User: A tryptophan on a target helix lies against phenylalanine and methionine side chains of a 65-residue minibinder. The target is a non-LTR retroelement reverse transcriptase from Solanoideae, possibly just one domain.

Target sequence: MWLQLQNRLNTTDRLKKWGLDIELKCVLCRLHLESRDHMYTRCPYSQQVWSKLLQWIQFVQAPYNNWSQYVLGIIDAAKGKTPTAQIFKLVYTEYVYAIWIERNHRIFEKDSRTWESLAREIAYICCVRASQKTMQAIHQFAF

Starting binder: MDLFELAMNETIRRQIRLYRRVKRRRSRSEDGRFIRRRFRFLLRPARYDPEMFALLVRALREEEQ

The predicted pose of the binder on its target:
């Protein structure tokens, strides 16, 4: 294990031993350890945001039991040039960005938003950024 | 590039393209102000988040091609 090799360098495990505890729990939900997998697939805060956005665009996401199934489902939904795929790609990419920015705000700027407020902001951003063709399709959804 | 990096790259490149359009057209509209402000918020995390900095540098490089 690389941790056994690095007594002269500060490793992540060594920093955790010295009480850099602020990175252990997810700052969005404060219930589980922080990880990319948790933040986007299991975190209650992020899932409330994502579920609201999926409801907004009337998209039924394929179920998943692991990271690989999650990734394949996202890629399949986002591929192609159909309005449905273009809307999904836009919403997903803005969601990923917004969650990461919210995490950073909570860690570094001590500023937080409710999941409802964040979902509304993401929907606004998607509408502002939509191409003209995507705008016509997304206009049909009530947030 | 993993799913996170792909999604972030797509969004950041989109922000760069929109910012350049607003700047090139010298837009002072409400949407133009929103786009400029959001781009400034992208630059803030890059100061303290090394992963955001790397993603921004990559996206800038790709948009120059």
């Amino acid at each position: 294990m690389w941790l056994q090799l690095q007594n002269r360098l500060n490793t992540t495990d060594r920093l955790k031993k010295w009480g850099l505890d602020i990175e252990l729990k997810c700052v969005l939900c404060r219930l589980h350890l922080e990880s990319r997998d948790h933040m986007y697939t299991r975190c209650p805060y992020s899932q409330q945001v994502w579920s609201k956005l999926l409801q907004w665009i009337q998209f039924v996401q394929a179920p998943y039991n692991n990271w690989s199934q999650y990734v394949l489902g996202i890629i399949d939904a986002a591929k192609g040039k159909t309005p449905t795929a273009q809307i999904f790609k836009l919403v997903y990419t803005e969601y990923v960005y917004a969650i990461w920015i919210e995490r950073n705000h909570r860690i570094f700027e001590k500023d937080s938003r409710t999941w409802e407020s964040l979902a509304r902001e993401i929907a606004y951003i998607c509408c502002v950024r939509a191409s003209q063709k995507t705008m016509q399709a997304i206009h049909q959804f009530a947030f | 590039m993993d799913l996170f990096e792909l999604a972030m790259n797509e969004t950041i490149r989109r922000q760069i393209r929109l910012y350049r359009r607003v700047k090139r057209r010298r837009s002072r509209s409400e949407d133009g102000r929103f786009i400029r402000r959001r781009f400034r918020f992208l630059l803030r995390p890059a100061r303290y988040d090394p992963e955001m900095f790397a993603l921004l540098v990559r996206a800038l490089r790709e948009e120059e091609q």

How should I read the results of mutating this binder?

Reply: All structures and outcomes here are computed, and none is measured. Each design is compared with the incumbent, the best binder so far.

User: Binder Met52, in helix 3, rests on that tryptophan, target Trp100. What does Met52Trp do?

Reply: It comes out far behind in the prediction, with no reliable binding arrangement. A rigid double ring may not fit where flexible methionine does.

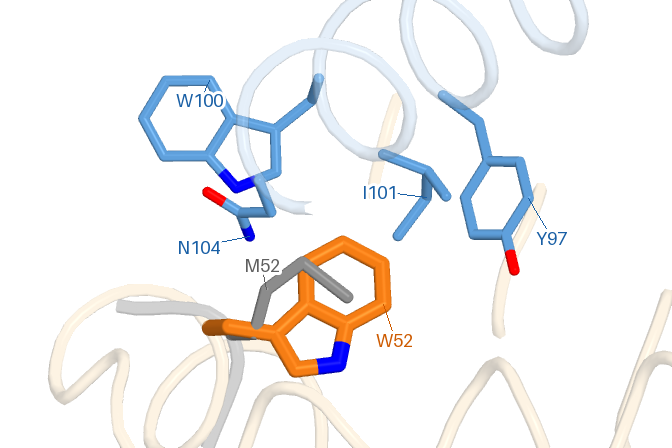
Met52Trp near target Tyr97, Trp100, Ile101 and Asn104, with the old side chain gray, the new one orange and target residues blue. These views use one predicted model apiece and draw its polar contacts as dashes; some don't hold up in repeat predictions, and the text doesn't count them.

User: And Phe34Pro? This helix 2 ring lies against target Tyr124, Ile125 and Val128.

Reply: The design ranks lower. The binder sits differently, and proline makes no lasting contact. It probably gives up hydrophobic packing while straining the helix.

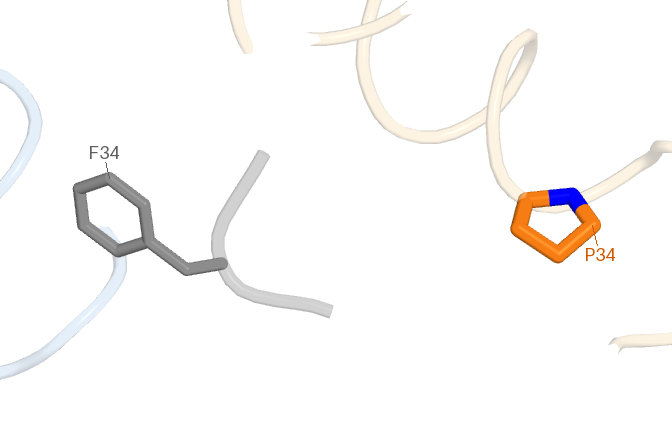
Phe34Pro, with the old binder overlaid on the new pose.

User: Arg44, also in helix 2, only grazes target Glu109. How does Arg44Met fare?

Reply: It underperforms in silico. The binder repositions, with methionine brushing target Leu20, Glu34, Arg103 and Phe108. A positive charge near Glu109 may matter despite the light contact.

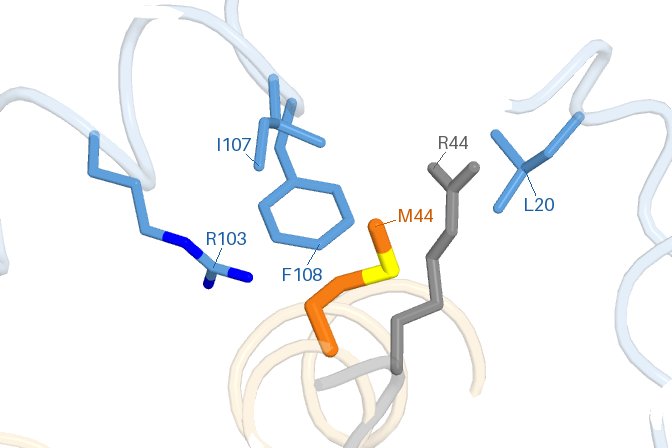
Arg44Met near target Leu20, Arg103, Ile107 and Phe108, with the old binder overlaid on the new pose.

User: What about Leu18Glu, where helix 1 leans on target Arg129?

Reply: This is predicted to be harmful. The pose changes and glutamate finds no stable partner, despite the opposite charges. Leucine may suit the arginine's nonpolar stem better.

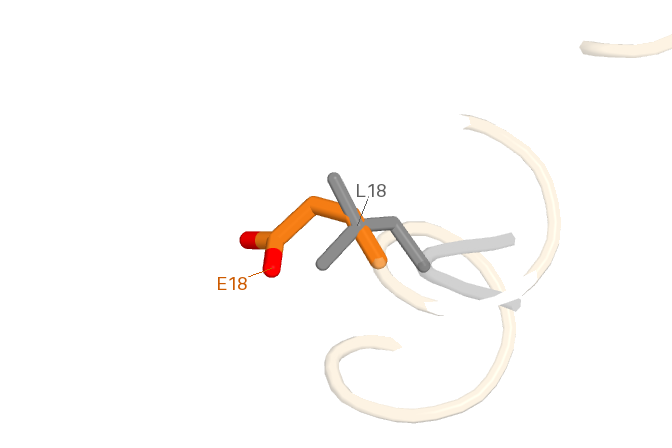
Leu18Glu, with the old binder overlaid on the new pose.

User: Ala7, in helix 1, nestles against target Tyr92, Thr93 and Val96. What happens with Ala7Met?

Reply: It ranks lower. Methionine keeps those neighbors, and binder Asp2, Gln15 and Phe41 gain contacts, but Leu3, Thr11 and Arg14 lose some. The extra bulk may nudge the helix.

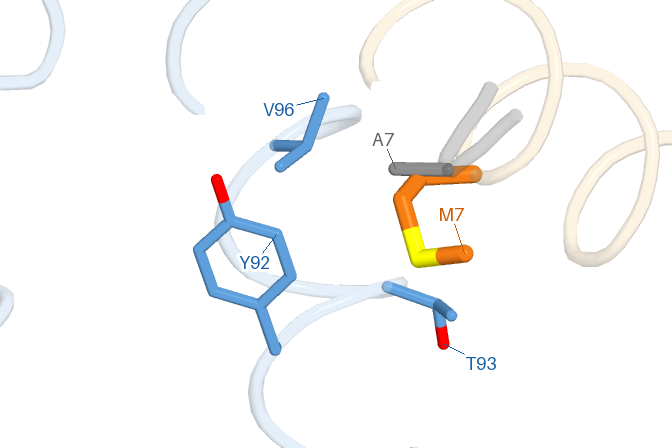
Ala7Met beside target Tyr92, Thr93 and Val96.

User: How does Leu18Phe compare with the leucine against target Arg129?

Reply: It comes out behind in the prediction, although the ring touches both Arg129 and Val128, and binder Thr11 reaches target Glu94. The contacts don't explain the decline.

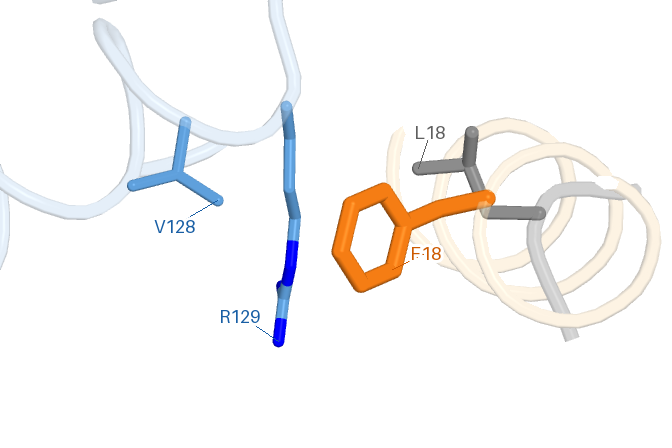
Leu18Phe beside target Val128 and Arg129.

User: What does Arg44His do at that light contact with target Glu109?

Reply: It ranks much lower, and no dependable pose emerges. Like methionine, the mostly neutral histidine probably cannot replace arginine's long, positively charged side chain.

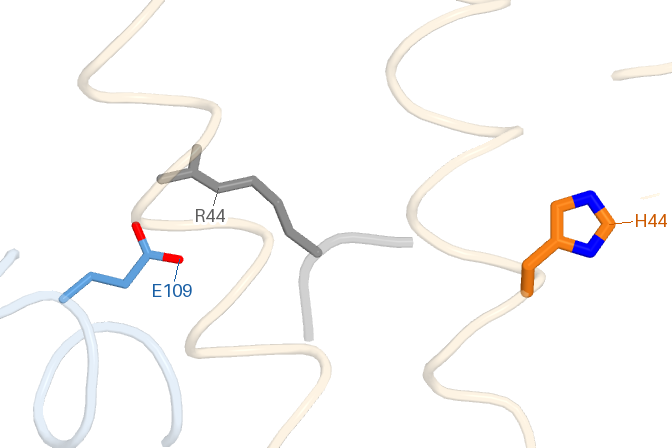
Arg44His near target Glu109, with the variant overlaid on the earlier pose.

User: Gln15, in helix 1, touches target Tyr97 and Arg129. And Gln15Tyr?

Reply: The design underperforms in silico. Tyrosine trades those contacts for a hydrogen bond to target Glu94. Binder Asp2 gains a salt bridge to target Arg36, but binder Arg14 leaves Arg129. The new bonds apparently don't repay the lost packing.

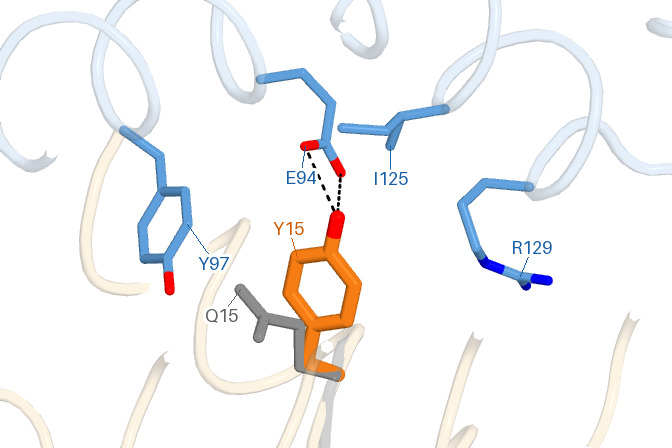
Gln15Tyr among target Glu94, Tyr97, Ile125 and Arg129.

User: Asp49, in a binder loop, hydrogen-bonds to target Trp100 and Asn104. What about Asp49Tyr?

Reply: It is predicted to be very harmful, leaving the binder's placement uncertain. A bulky ring probably cannot reproduce the short carboxylate's bonds.

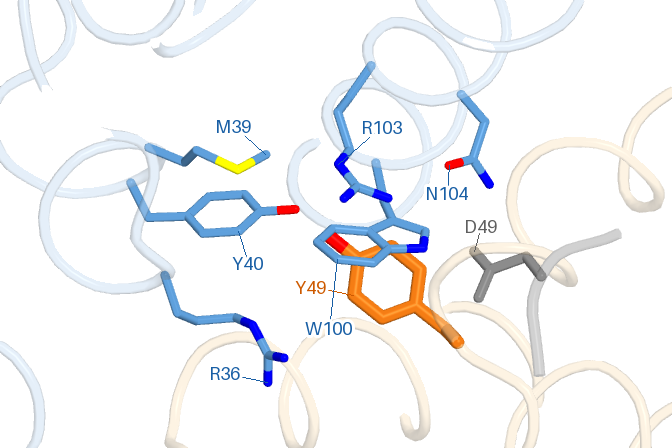
Asp49Tyr near target Arg36, Met39, Tyr40, Trp100, Arg103 and Asn104, with the variant overlaid on the earlier pose.

User: Phe4Tyr adds a hydroxyl to a helix 1 ring surrounded by target Arg36, Tyr40, Val96 and Trp100. What follows?

Reply: The design falls far behind in the prediction. In an altered pose, tyrosine keeps Arg36 and Tyr40 but exchanges Val96 and Trp100 for target Trp67. The original pocket may not accommodate a polar tip.

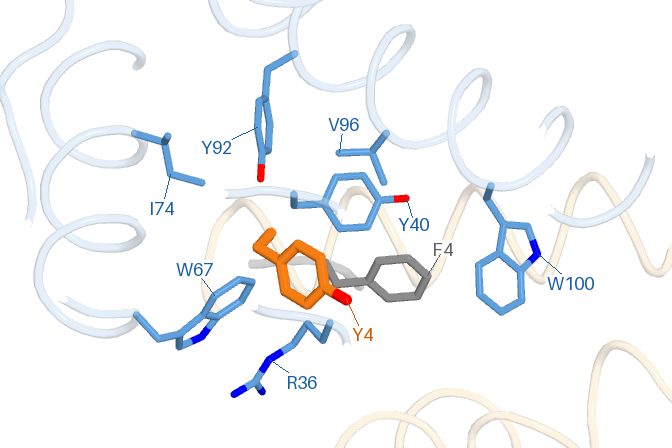
Phe4Tyr among target Arg36, Tyr40, Trp67, Ile74, Tyr92, Val96 and Trp100.

User: Leu42, in helix 2, presses against target Tyr97. How does Leu42Val do?

Reply: It ranks far lower. The binder settles differently, with valine just skimming target Trp100 and Asn104. Valine is shorter and less suited to helices, and either could contribute.

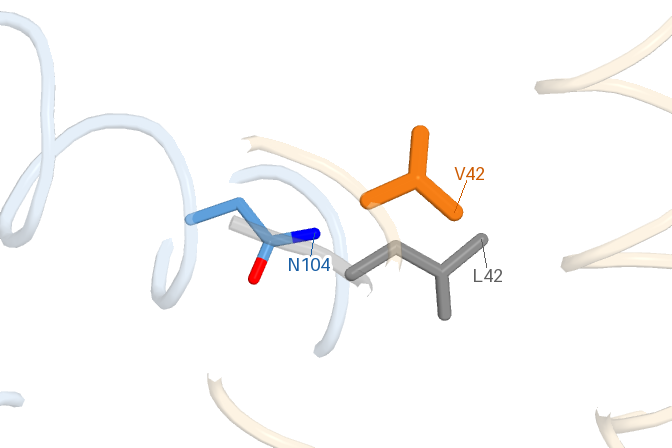
Leu42Val near target Asn104, with the old binder overlaid on the new pose.

User: Glu30, in helix 2, has no consistent target contact. What does Glu30Arg do?

Reply: It outperforms in silico and becomes the incumbent. Arginine only grazes target Tyr124, while binder Leu3, Ala7 and Thr11 lose their respective contacts with target Tyr70, Tyr92 and Thr93. These changes offer no clear explanation for the gain.

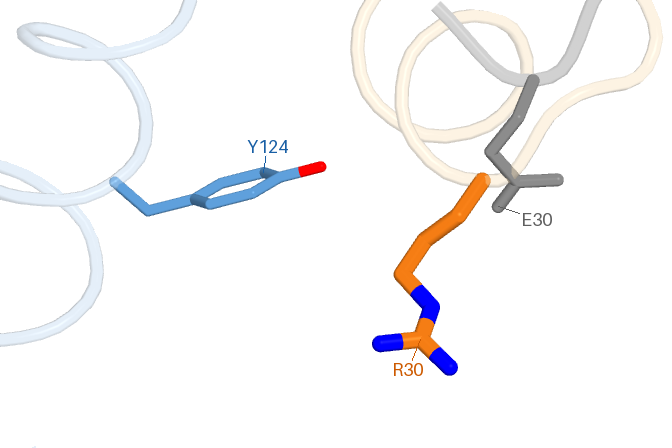
Glu30Arg near target Tyr124.

User: With Arg30 kept, helix 1's Leu3 contacts target Val71, Ile74 and Tyr92. What about Leu3Val?

Reply: It ranks lower. The binder shifts, and valine holds Val71 and Ile74 but loses Tyr92, which binder Ala7 regains. Valine seems too short to fill this hydrophobic patch.

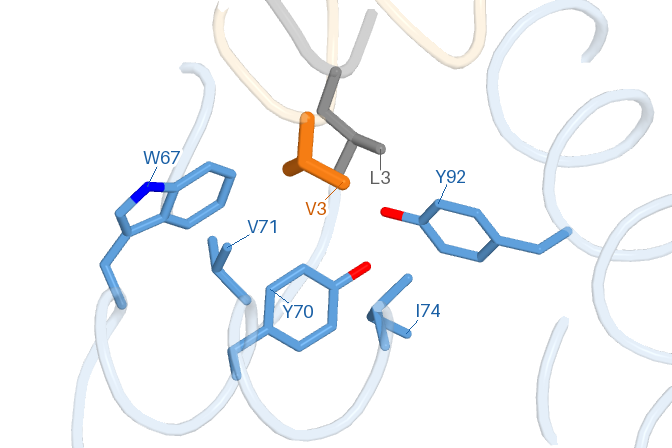
Leu3Val among target Trp67, Tyr70, Val71, Ile74 and Tyr92.

User: And Leu3Met, replacing the same leucine on that patch?

Reply: It underperforms badly in silico. Methionine retains leucine's partners, but the pose shifts and binder Glu10 loses target Thr93. Together with valine, this suggests that leucine's particular shape matters beyond hydrophobicity.

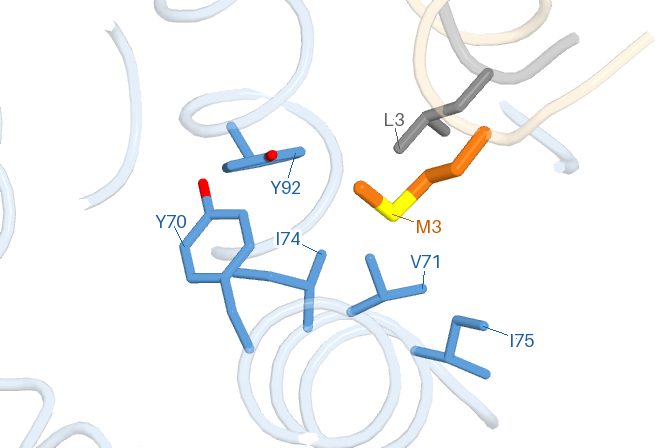
Leu3Met among target Tyr70, Val71, Ile74, Ile75 and Tyr92.

User: Asp49Glu lengthens the acid bonded to target Trp100 and Asn104. How does it fare?

Reply: It comes out far behind in the prediction, with no trustworthy pose. The charge is unchanged, so this result and tyrosine's point to a need for aspartate's compact geometry.

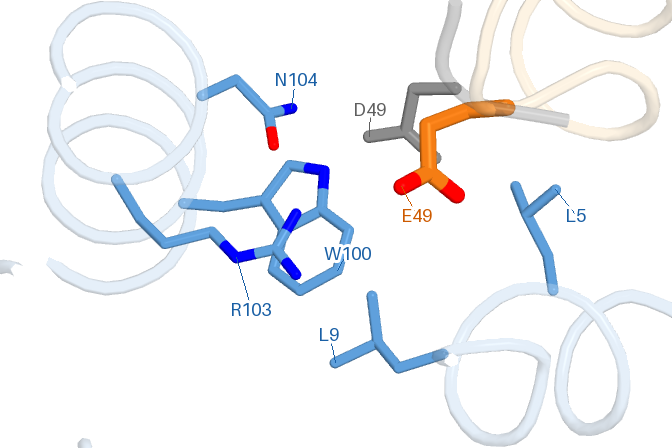
Asp49Glu near target Leu5, Leu9, Trp100, Arg103 and Asn104.

User: Tyr48, in helix 2, lies against target Asn104 and Phe108 and hydrogen-bonds to Glu109. What happens with Tyr48Arg?

Reply: It is predicted to be helpful and joins Arg30 in the new incumbent. Arginine lies along Phe108 and hydrogen-bonds to its backbone. Binder Phe41 gains contacts with target Ile101, His105 and Arg113, though binder Glu10 loses target Thr93. Arginine's long stem and hydrogen-bonding tip may seat helix 2 better.

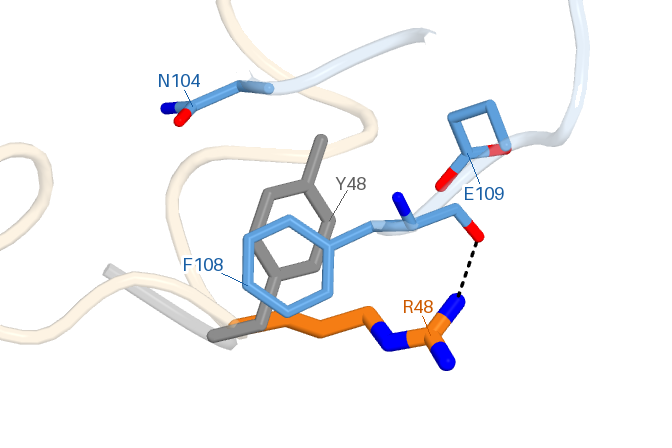
Tyr48Arg beside target Asn104, Phe108 and Glu109.

User: What does Arg48Val do to that hold on target Phe108?

Reply: The design ranks much lower, so Arg48 stays. The binder moves, and valine meets target Trp100 instead. It probably lacks the reach of tyrosine or arginine, and its side chain cannot hydrogen-bond.

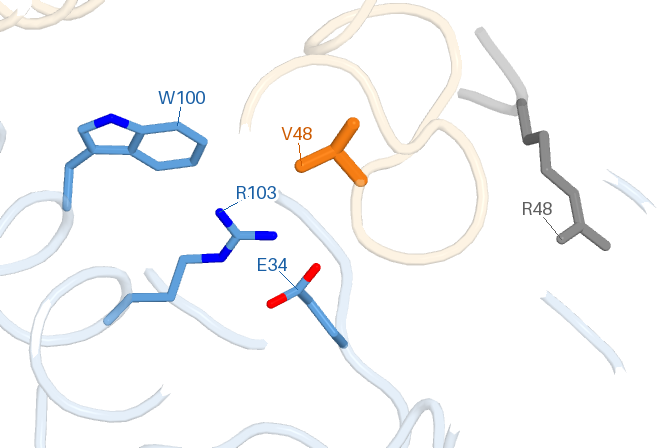
Arg48Val near target Glu34, Trp100 and Arg103, with the old binder overlaid on the new pose.

User: Which design is best overall?

Reply: The one carrying Glu30Arg and Tyr48Arg, which ranks far above the start and has a confidently predicted interface.

Final binder: MDLFELAMNETIRRQIRLYRRVKRRRSRSRDGRFIRRRFRFLLRPARRDPEMFALLVRALREEEQ

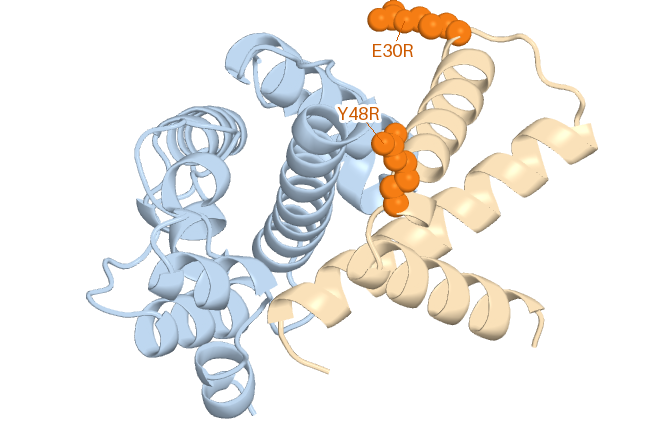
The final complex, with the target pale blue, the binder pale orange and the mutated side chains as orange spheres.

User: So what does this target want from a binder?

Reply: The predictions favor closely fitted nonpolar side chains. On helix 1, that means Leu3 against target Val71, Ile74 and Tyr92, Phe4 against Val96 and Trp100, a small Ala7 beside Thr93, and Leu18. Further along, they favor Phe34 on target Tyr124 and Ile125, Leu42 on Tyr97, and a flexible Met52.

Among polar residues, they favor Gln15 at target Tyr97, a short Asp49 bonding to Trp100 and Asn104, Arg44 pairing with Glu109, and Arg48 reaching Phe108. Arginine is also preferred at binder position 30, for unclear reasons. Binder Arg38 forms a salt bridge with target Glu94, and binder Glu51 with target Arg36, though neither is tested.

The predictions disfavor extra bulk at binder positions 7, 15, 18, 49 and 52, valine at 3, 42 and 48, proline at 34, an acid at 18, and losing the charge at 44. Even conservative mutations such as Leu3Met, Phe4Tyr and Asp49Glu are predicted to cost a great deal.